Side-chain replacements in a minibinder for a Pectobacterium acetyltransferase

The starting design was a 94-residue minibinder, modelled with its first strand paired along a target strand and its first and third helices resting on the nearby surface. The target was an acetyltransferase from Pectobacterium parmentieri. All structures and effects on binding described here came from computer prediction, and none from the bench.

Target sequence: MLSYGRTYITCESTGQAIGFIYLHDGHMEALFIYPDYHGQGVGKALVKIALSQYSRLTTDVNEQNTQAVGFYERIGFERVGRSEVDSQGRPYPLIHLRFRQH

Starting binder: NDDDDEGKIFTYPLGNYGLTVLFYYIFYNLDPGAYELPGSFKAPIFKSREEVKKFLKESIKKYEKNLIEDGVPKKLARKMKKVAERKLKKFEAQ

Predicted complex (target, then binder):
């Protein structure tokens, strides 16, 4: 039996997908925003949905993706750890983030 | 025909893992400019362009039905399938 997370998709009335967020057990597994919609608050809106579902929300971000790290920190996540390898064992360090509890 | 919905953005909960994989692939592999704010999620690794085409064709056939089952309105689900089919055609033409 496979354990499923929850996906929320955002789209326009035209049928164009704008972005999605994938949540599993209070962990944000993926957040993707279509480039034409960057800077329009779609990512923040999807994260707000995640926060409405979980009081203790976490995510992992590649250390090299400084733009994403900055985004999460600006909306209230804090660094709580670091791994030298990603979830598949590849040599891509991850910053572990958690939404501030205070 | 749907002018009263123009410019609106809709958000839907989806429970189908296959849809999540399809969305990841559409955003990341068919639209390489998509901004990724990643967690640890990774799409299946395909060994060839032909495997990618087969996966996309099979997934898109189920796309509209799976969206409707998860609560997306029929009219919007049909439009979403048409958008995915156009993206597949662009991929096939490369």
């Amino acid at each position: 039996m496979l354990s499923y997370g929850r996906t929320y998709i955002t789209c326009e009335s035209t049928g164009q997908a704008i972005g999605f967020i994938y949540l599993h057990d209070g962990h944000m597994e993926a957040l993707f925003i279509y480039p034409d919609y960057h800077g329009q608050g779609v990512g923040k809106a999807l994260v707000k949905i995640a926060l409405s579902q979980y009081s203790r929300l976490t995510t992992d971000v590649n250390e090299q993706n400084t733009q994403a790290v900055g985004f999460y920190e600006r909306i209230g996540f804090e660094r709580v750890g670091r791994s030298e390898v990603d979830s598949q064992g590849r040599p891509y360090p991850l910053i572990h983030l958690r939404f501030r509890q205070h | 025909n749907d002018d009263d919905d123009e410019g609106k953005i809709f958000t839907y909960p989806l429970g189908n893992y296959g849809l999540t994989v399809l969305f990841y692939y559409i955003f990341y592999n068919l639209d390489p400019g998509a901004y990724e704010l990643p967690g640890s999620f990774k799409a299946p690794i395909f060994k060839s362009r032909e495997e990618v085409k087969k996966f996309l064709k099979e997934s898109i056939k189920k796309y509209e039905k799976n969206l409707i089952e998860d609560g997306v309105p029929k009219k919007l689900a049909r439009k979403m399938k048409k958008v995915a089919e156009r993206k597949l055609k662009k991929f096939e033409a490369q």

Each design was made from, and compared with, the best one so far, called the parent. Residues belong to the binder unless marked as the target's.

1. L14→A + F23→R + K79→R was predicted to diminish binding. In the parent, L14 lay against target T7 and I9, F23 against target I9 and F20, and K79 against target T14. The variant could not be placed reliably. Lost hydrophobic cover over target I9 was a plausible cause, and the starting design remained the parent.

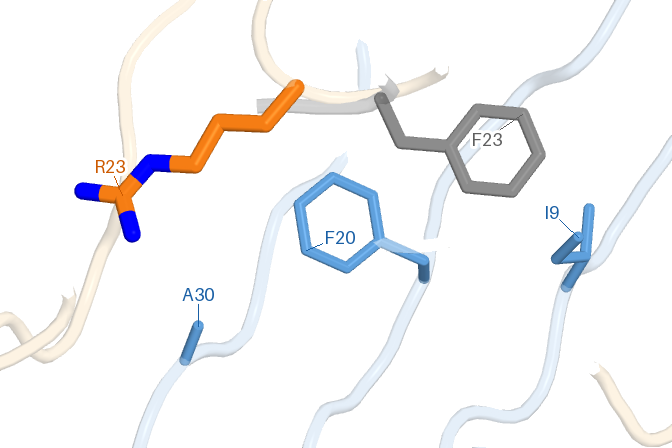
F23→R beside target I9, F20 and A30, with the old side chain gray, the new one orange and target residues blue. The close-ups each come from a single predicted structure, whose polar contacts are dashed; the text counts only contacts that most of the models share.

2. K42→S + K87→I was predicted to be very harmful. Loop residue K42 had only grazed target Q88, and K87, in the third helix, target Q16 and Y34. Such faint contacts did not explain why the variant lacked a dependable binding position.

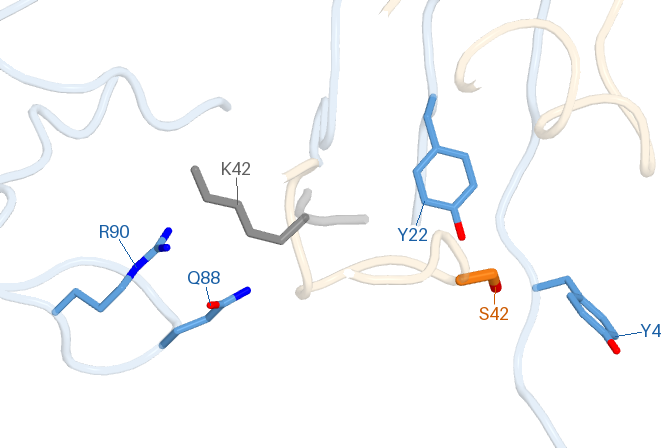
K42→S, overlaid on the parent's pose, near target Y4, Y22, Q88 and R90.

3. F10→Y, in the first strand, was predicted to be harmless, with no gain to carry forward. Either ring rested on target S13, and the backbone hydrogen bond with target C11 persisted, so the hydroxyl apparently added little.

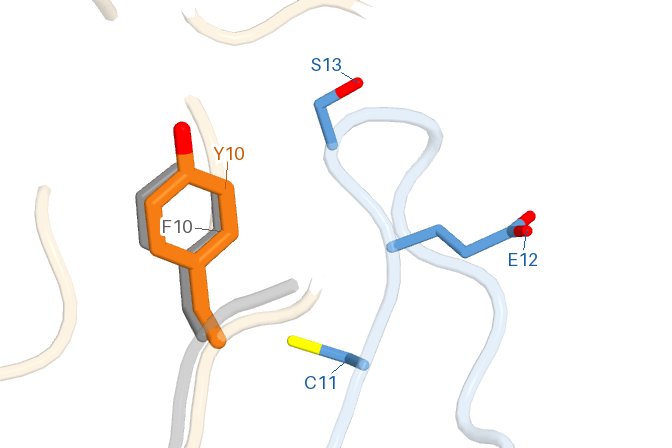
F10→Y beside target C11, E12 and S13.

4. With Y12→T, the design was predicted to bind far worse. Y12 had paired its backbone with target I9 and laid its ring on target C11. Threonine generally suits strands, yet no convincing complex emerged, suggesting that the large side chain mattered.

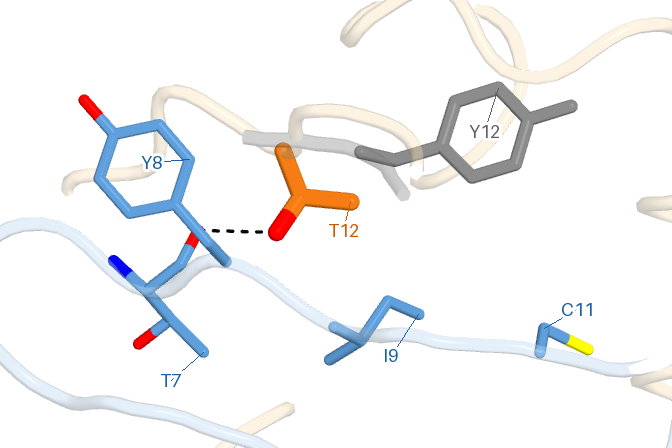
Y12→T with target T7, Y8, I9 and C11.

5. T11→L + L14→M + A34→L was predicted to diminish binding sharply, leaving the binder's placement uncertain. T11 had touched target Y8 and I49 and hydrogen-bonded to target T10, which a leucine side chain cannot do. That loss may have contributed, although L14 also lined the paired strand. A34 had made no lasting contact.

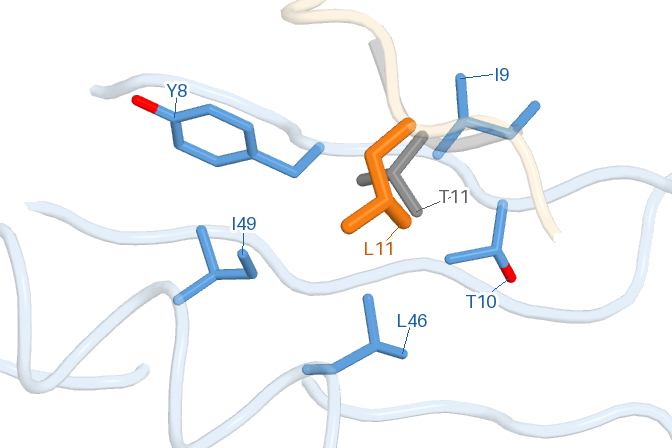
T11→L among target Y8, I9, T10, L46 and I49.

6. Y12→E + F23→R + L37→K was predicted to be strongly harmful, and no trustworthy arrangement was found. Charges replaced the rings that had covered target C11, I9 and F20, probably a poor match for that nonpolar patch. L37 had only brushed target A30.

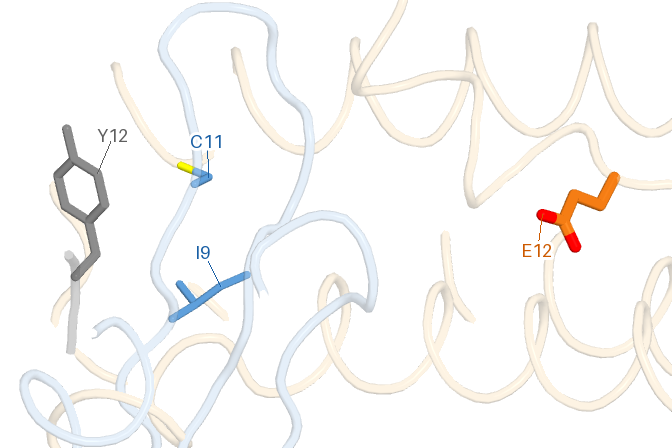
Y12→E, overlaid on the parent's pose, beside target I9 and C11.

7. G7→A + L14→V was predicted to leave binding about the same, so the parent stayed. A7 skimmed target E12 and S13. V14 kept its backbone bond and packing with target T7 but no longer reached target I9, and D5 lost its bond to target S13. Both losses seemed tolerable.

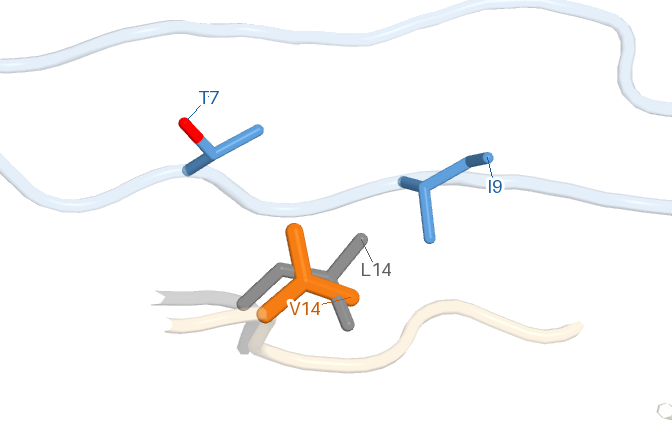
L14→V beside target T7 and I9.

8. E36→P + P38→T was predicted to boost binding greatly, and this design became the parent. Neither loop position had held a steady contact before. Now P36 lay on target F32, its backbone bonded to target N65, while T38 nestled against target E29, A30 and L31 and hydrogen-bonded to the backbone of that glutamate. Unlike proline, threonine can donate hydrogen bonds, which may have helped seat the loop. Nearby, S40 switched its bond from target E29 to target H27.

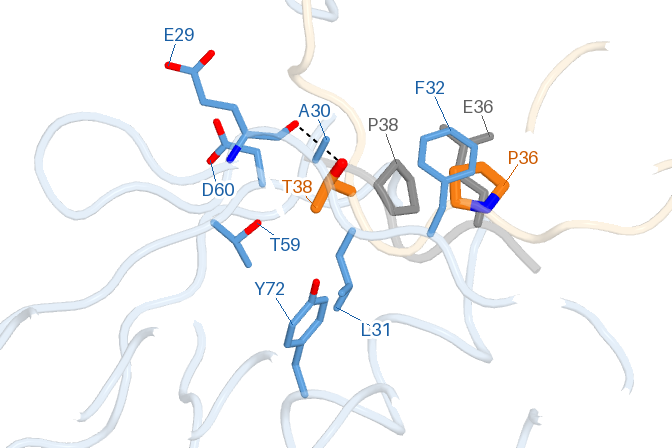
E36→P + P38→T with target E29, A30, L31 and F32 among the surrounding residues.

9. The design carrying T11→M + T38→L was predicted to bind much worse. M11 reached target A45, L46 and I49, and L38 still met target E29, A30 and L31, but the threonines' hydrogen bonds to target T10 and E29 were gone. Hydrophobic bulk seemed a poor substitute, though the two replacements could not be judged separately.

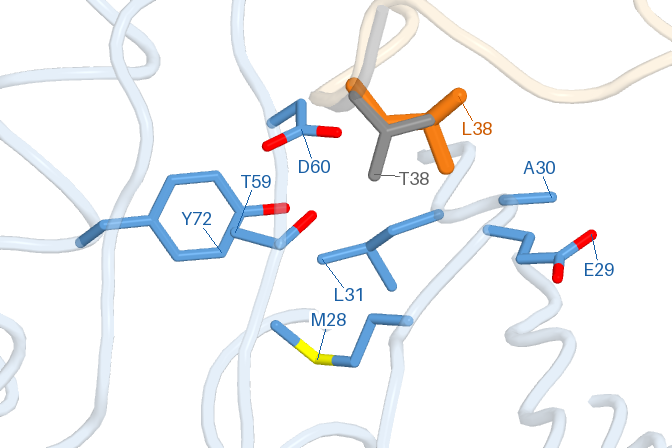
T38→L amid target residues including E29, A30, L31 and D60.

10. K8→Q + F27→Y + L37→M was predicted to be harmful. F27, in the first helix, had spread across target A17, I18, G19, F20, F32 and Y34, whereas tyrosine kept only target A17, perhaps because its hydroxyl fitted poorly there. L37, by now seated among target L31, A68, F71 and Y72, lost its packing on the last as methionine. Q8 preserved the backbone pairing with target S13.

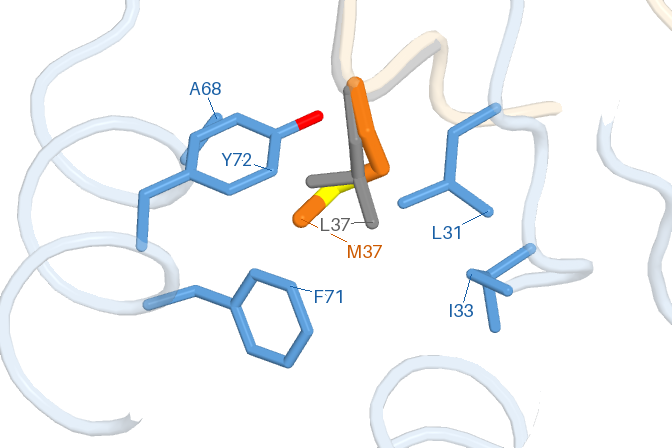
L37→M among target L31, I33, A68, F71 and Y72.

11. Y28→K + D31→F was predicted to be helpful, and both were carried forward. D31 had met only target Y34, while F31 also covered target Q16 and A17. K28 lightly touched target F32, where Y28 had made no steady contact. The broader packing at 31 was the likelier explanation, although K87 also moved its hydrogen bond from target Q16 to target Y34.

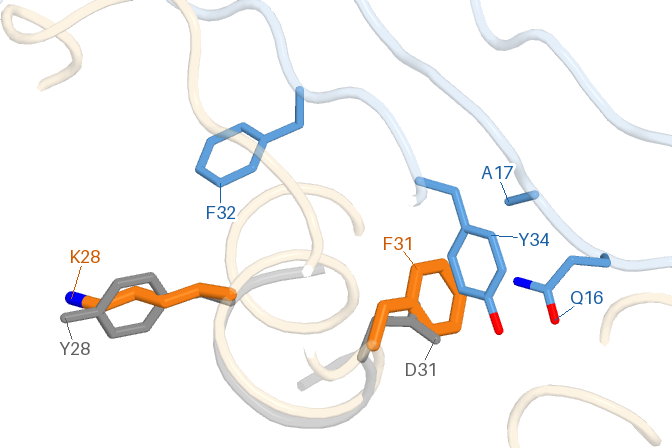
Y28→K + D31→F beside target Q16, A17, F32 and Y34.

12. In the third helix, K79→H + M80→H was predicted to diminish binding severely. K79 had leaned on target T14, and M80 on target C11 and G15. The variant had no well-defined docking position, possibly because stiff, polar rings could not follow this surface as the flexible chains had.

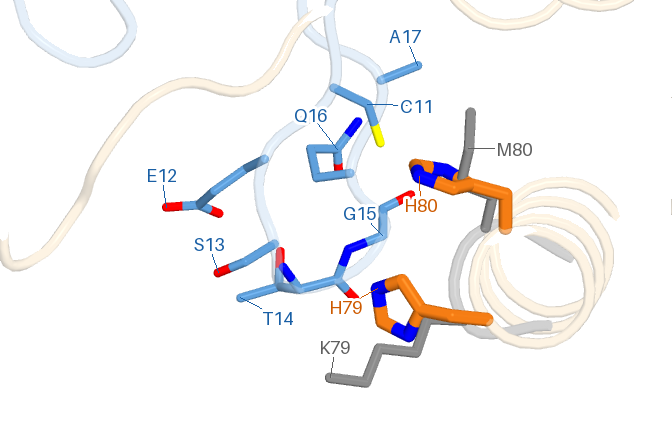
K79→H + M80→H, overlaid on the parent's pose, along target C11 through A17.

13. L37→F was predicted to make little difference to binding and was not kept. The ring retained leucine's contacts and added target I33 and H38, but Y35 lost its backbone pairing with target I33. Gain and loss may have cancelled.

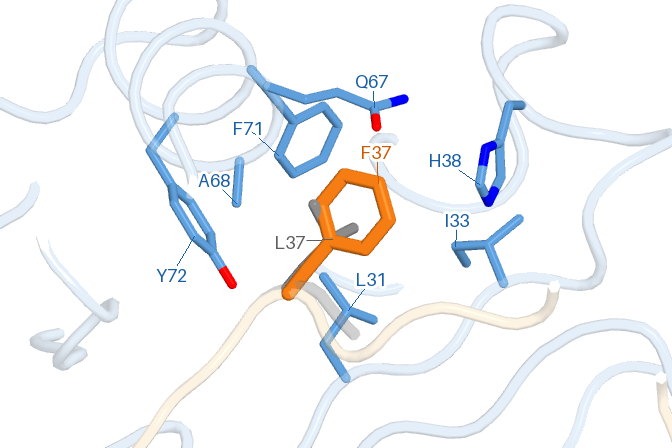
L37→F amid target residues including L31, I33, H38, F71 and Y72.

14. With P36→Y, the design was predicted to bind about as well as the parent, which stayed in place. Tyrosine, like proline, rested on target F32 with its backbone bonded to target N65. An added contact between Y35 and target H38 brought no evident benefit.

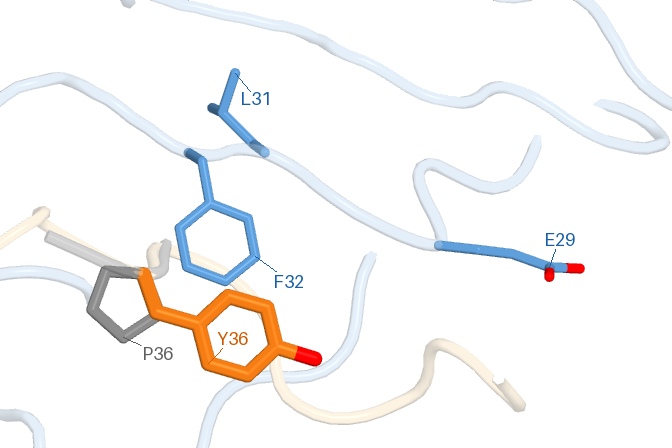
P36→Y beside target E29, L31 and F32.

15. P36→E, restoring the starting residue, was predicted to boost binding and gave the next parent. Its own contacts with target F32 and N65 were unchanged, so the benefit may have been indirect: K28 settled onto target F32, and Y35 onto target P35 and H38. Proline was thus dispensable here, pointing to T38 as the likely source of the gain in design 8.

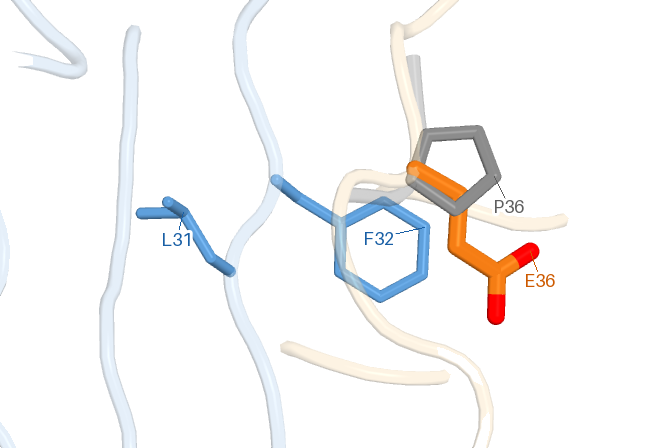
P36→E beside target L31 and F32.

16. The F23→L + Y35→W + I45→E design was predicted to bind better and became the parent. L23 still covered target I9 and F20. W35 kept the backbone pairing and the contacts with target H38 and Q67, trading packing on target P35 for target I33. E45 hovered at the edge of target Q88 and R90. The larger ring or an attraction to that arginine could have helped, but neither was isolated.

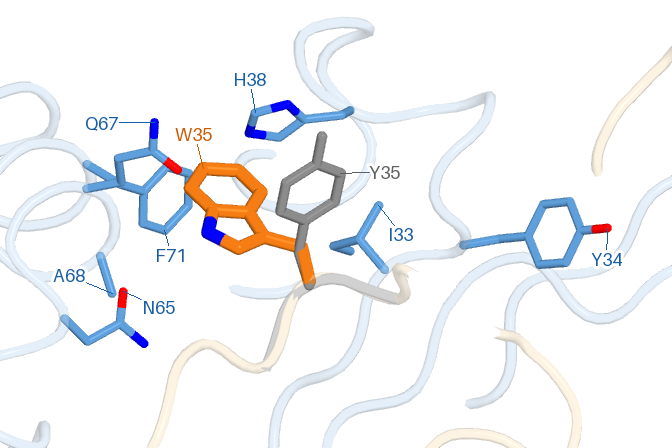
Y35→W amid target residues including I33, H38 and Q67.

17. Y24→F + W35→M was predicted to be harmless but no improvement, and was set aside. F24 still lay on target F32, suggesting that the hydroxyl was unnecessary. M35 gave up tryptophan's packing while retaining the backbone bond with target I33, which cautioned against crediting the previous gain to the larger ring alone.

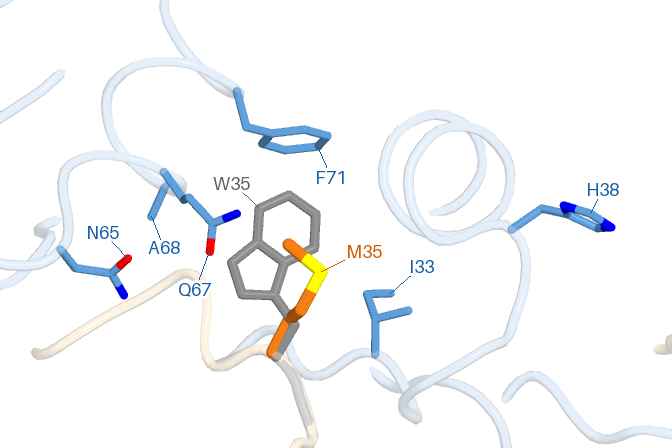
W35→M near target I33, H38, N65, Q67, A68 and F71.

18. L23→V + F31→Y + G33→N was predicted to diminish binding. V23 still met target I9 and F20, Y31 kept its packing and added a hydrogen bond to target Q16, and N33 made fuller contact with target P35. These contacts did not account for the decline.

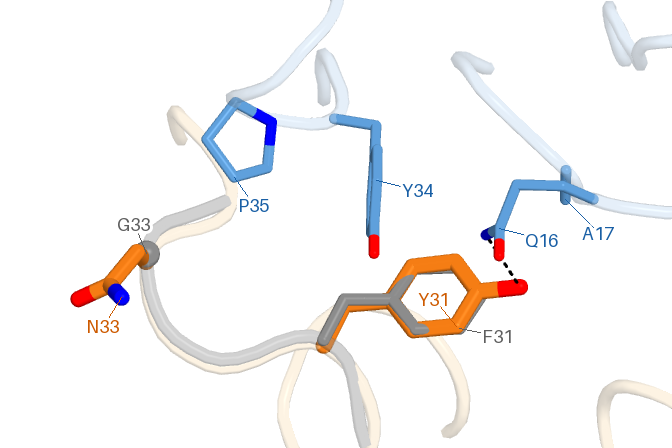
F31→Y + G33→N beside target Q16, A17, Y34 and P35.

19. F10→W was predicted to be neutral, leaving the parent unchanged. Tryptophan kept the backbone bond with target C11 but lost contact with target S13, while E45 gained a bond to target Q88 and M80 reached target I9. As in design 3, the choice of ring seemed to matter little.

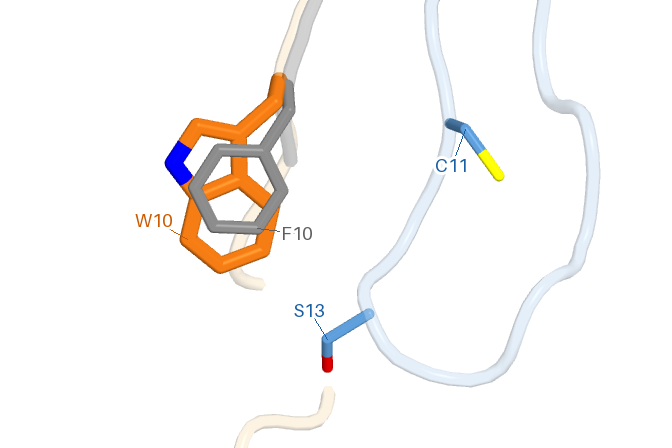
F10→W beside target C11 and S13.

The best overall was design 16, predicted to bind far better than the start, from which it differed by F23→L + Y28→K + D31→F + Y35→W + P38→T + I45→E.

Final binder: NDDDDEGKIFTYPLGNYGLTVLLYYIFKNLFPGAWELTGSFKAPEFKSREEVKKFLKESIKKYEKNLIEDGVPKKLARKMKKVAERKLKKFEAQ

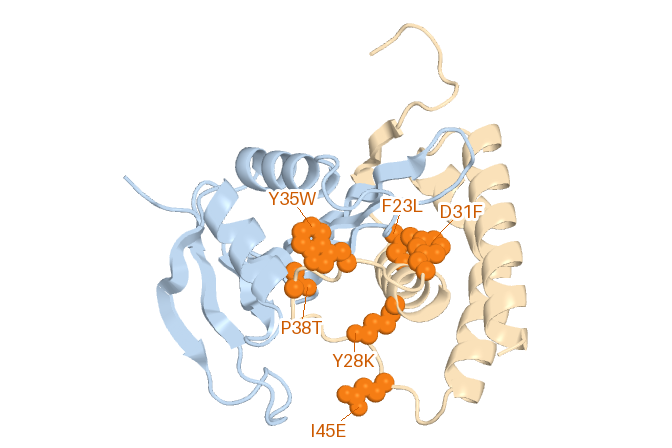
The whole final complex, with the target pale blue, the binder pale orange and side chains that differ from the start as orange spheres.

The predictions favored a binder that paired backbones with the target in two places and covered the surface between them with hydrophobic side chains. Along target T7 to C11, they favored threonine at 11 and tyrosine at 12, while accepting any of three aromatic residues at 10 and leucine or valine at 14. Along target E29 to I33, they favored a loop with hydrogen-bonding threonine at 38, leucine or phenylalanine at 37, and glutamate over proline at 36, with tryptophan or methionine at 35. In between, the better designs carried leucine or phenylalanine at 23, an aromatic ring at 24, and phenylalanine at 27 and 31, with K79 and M80 alongside.

The clearest thing to avoid was shrinking Y12 to threonine. Other warnings came from combined replacements and were less certain: charges at 12 or 23, nonpolar substitutes for T11 or T38, tyrosine at 27 or 31, histidines at 79 and 80, and removal of the lysines at 42 and 87.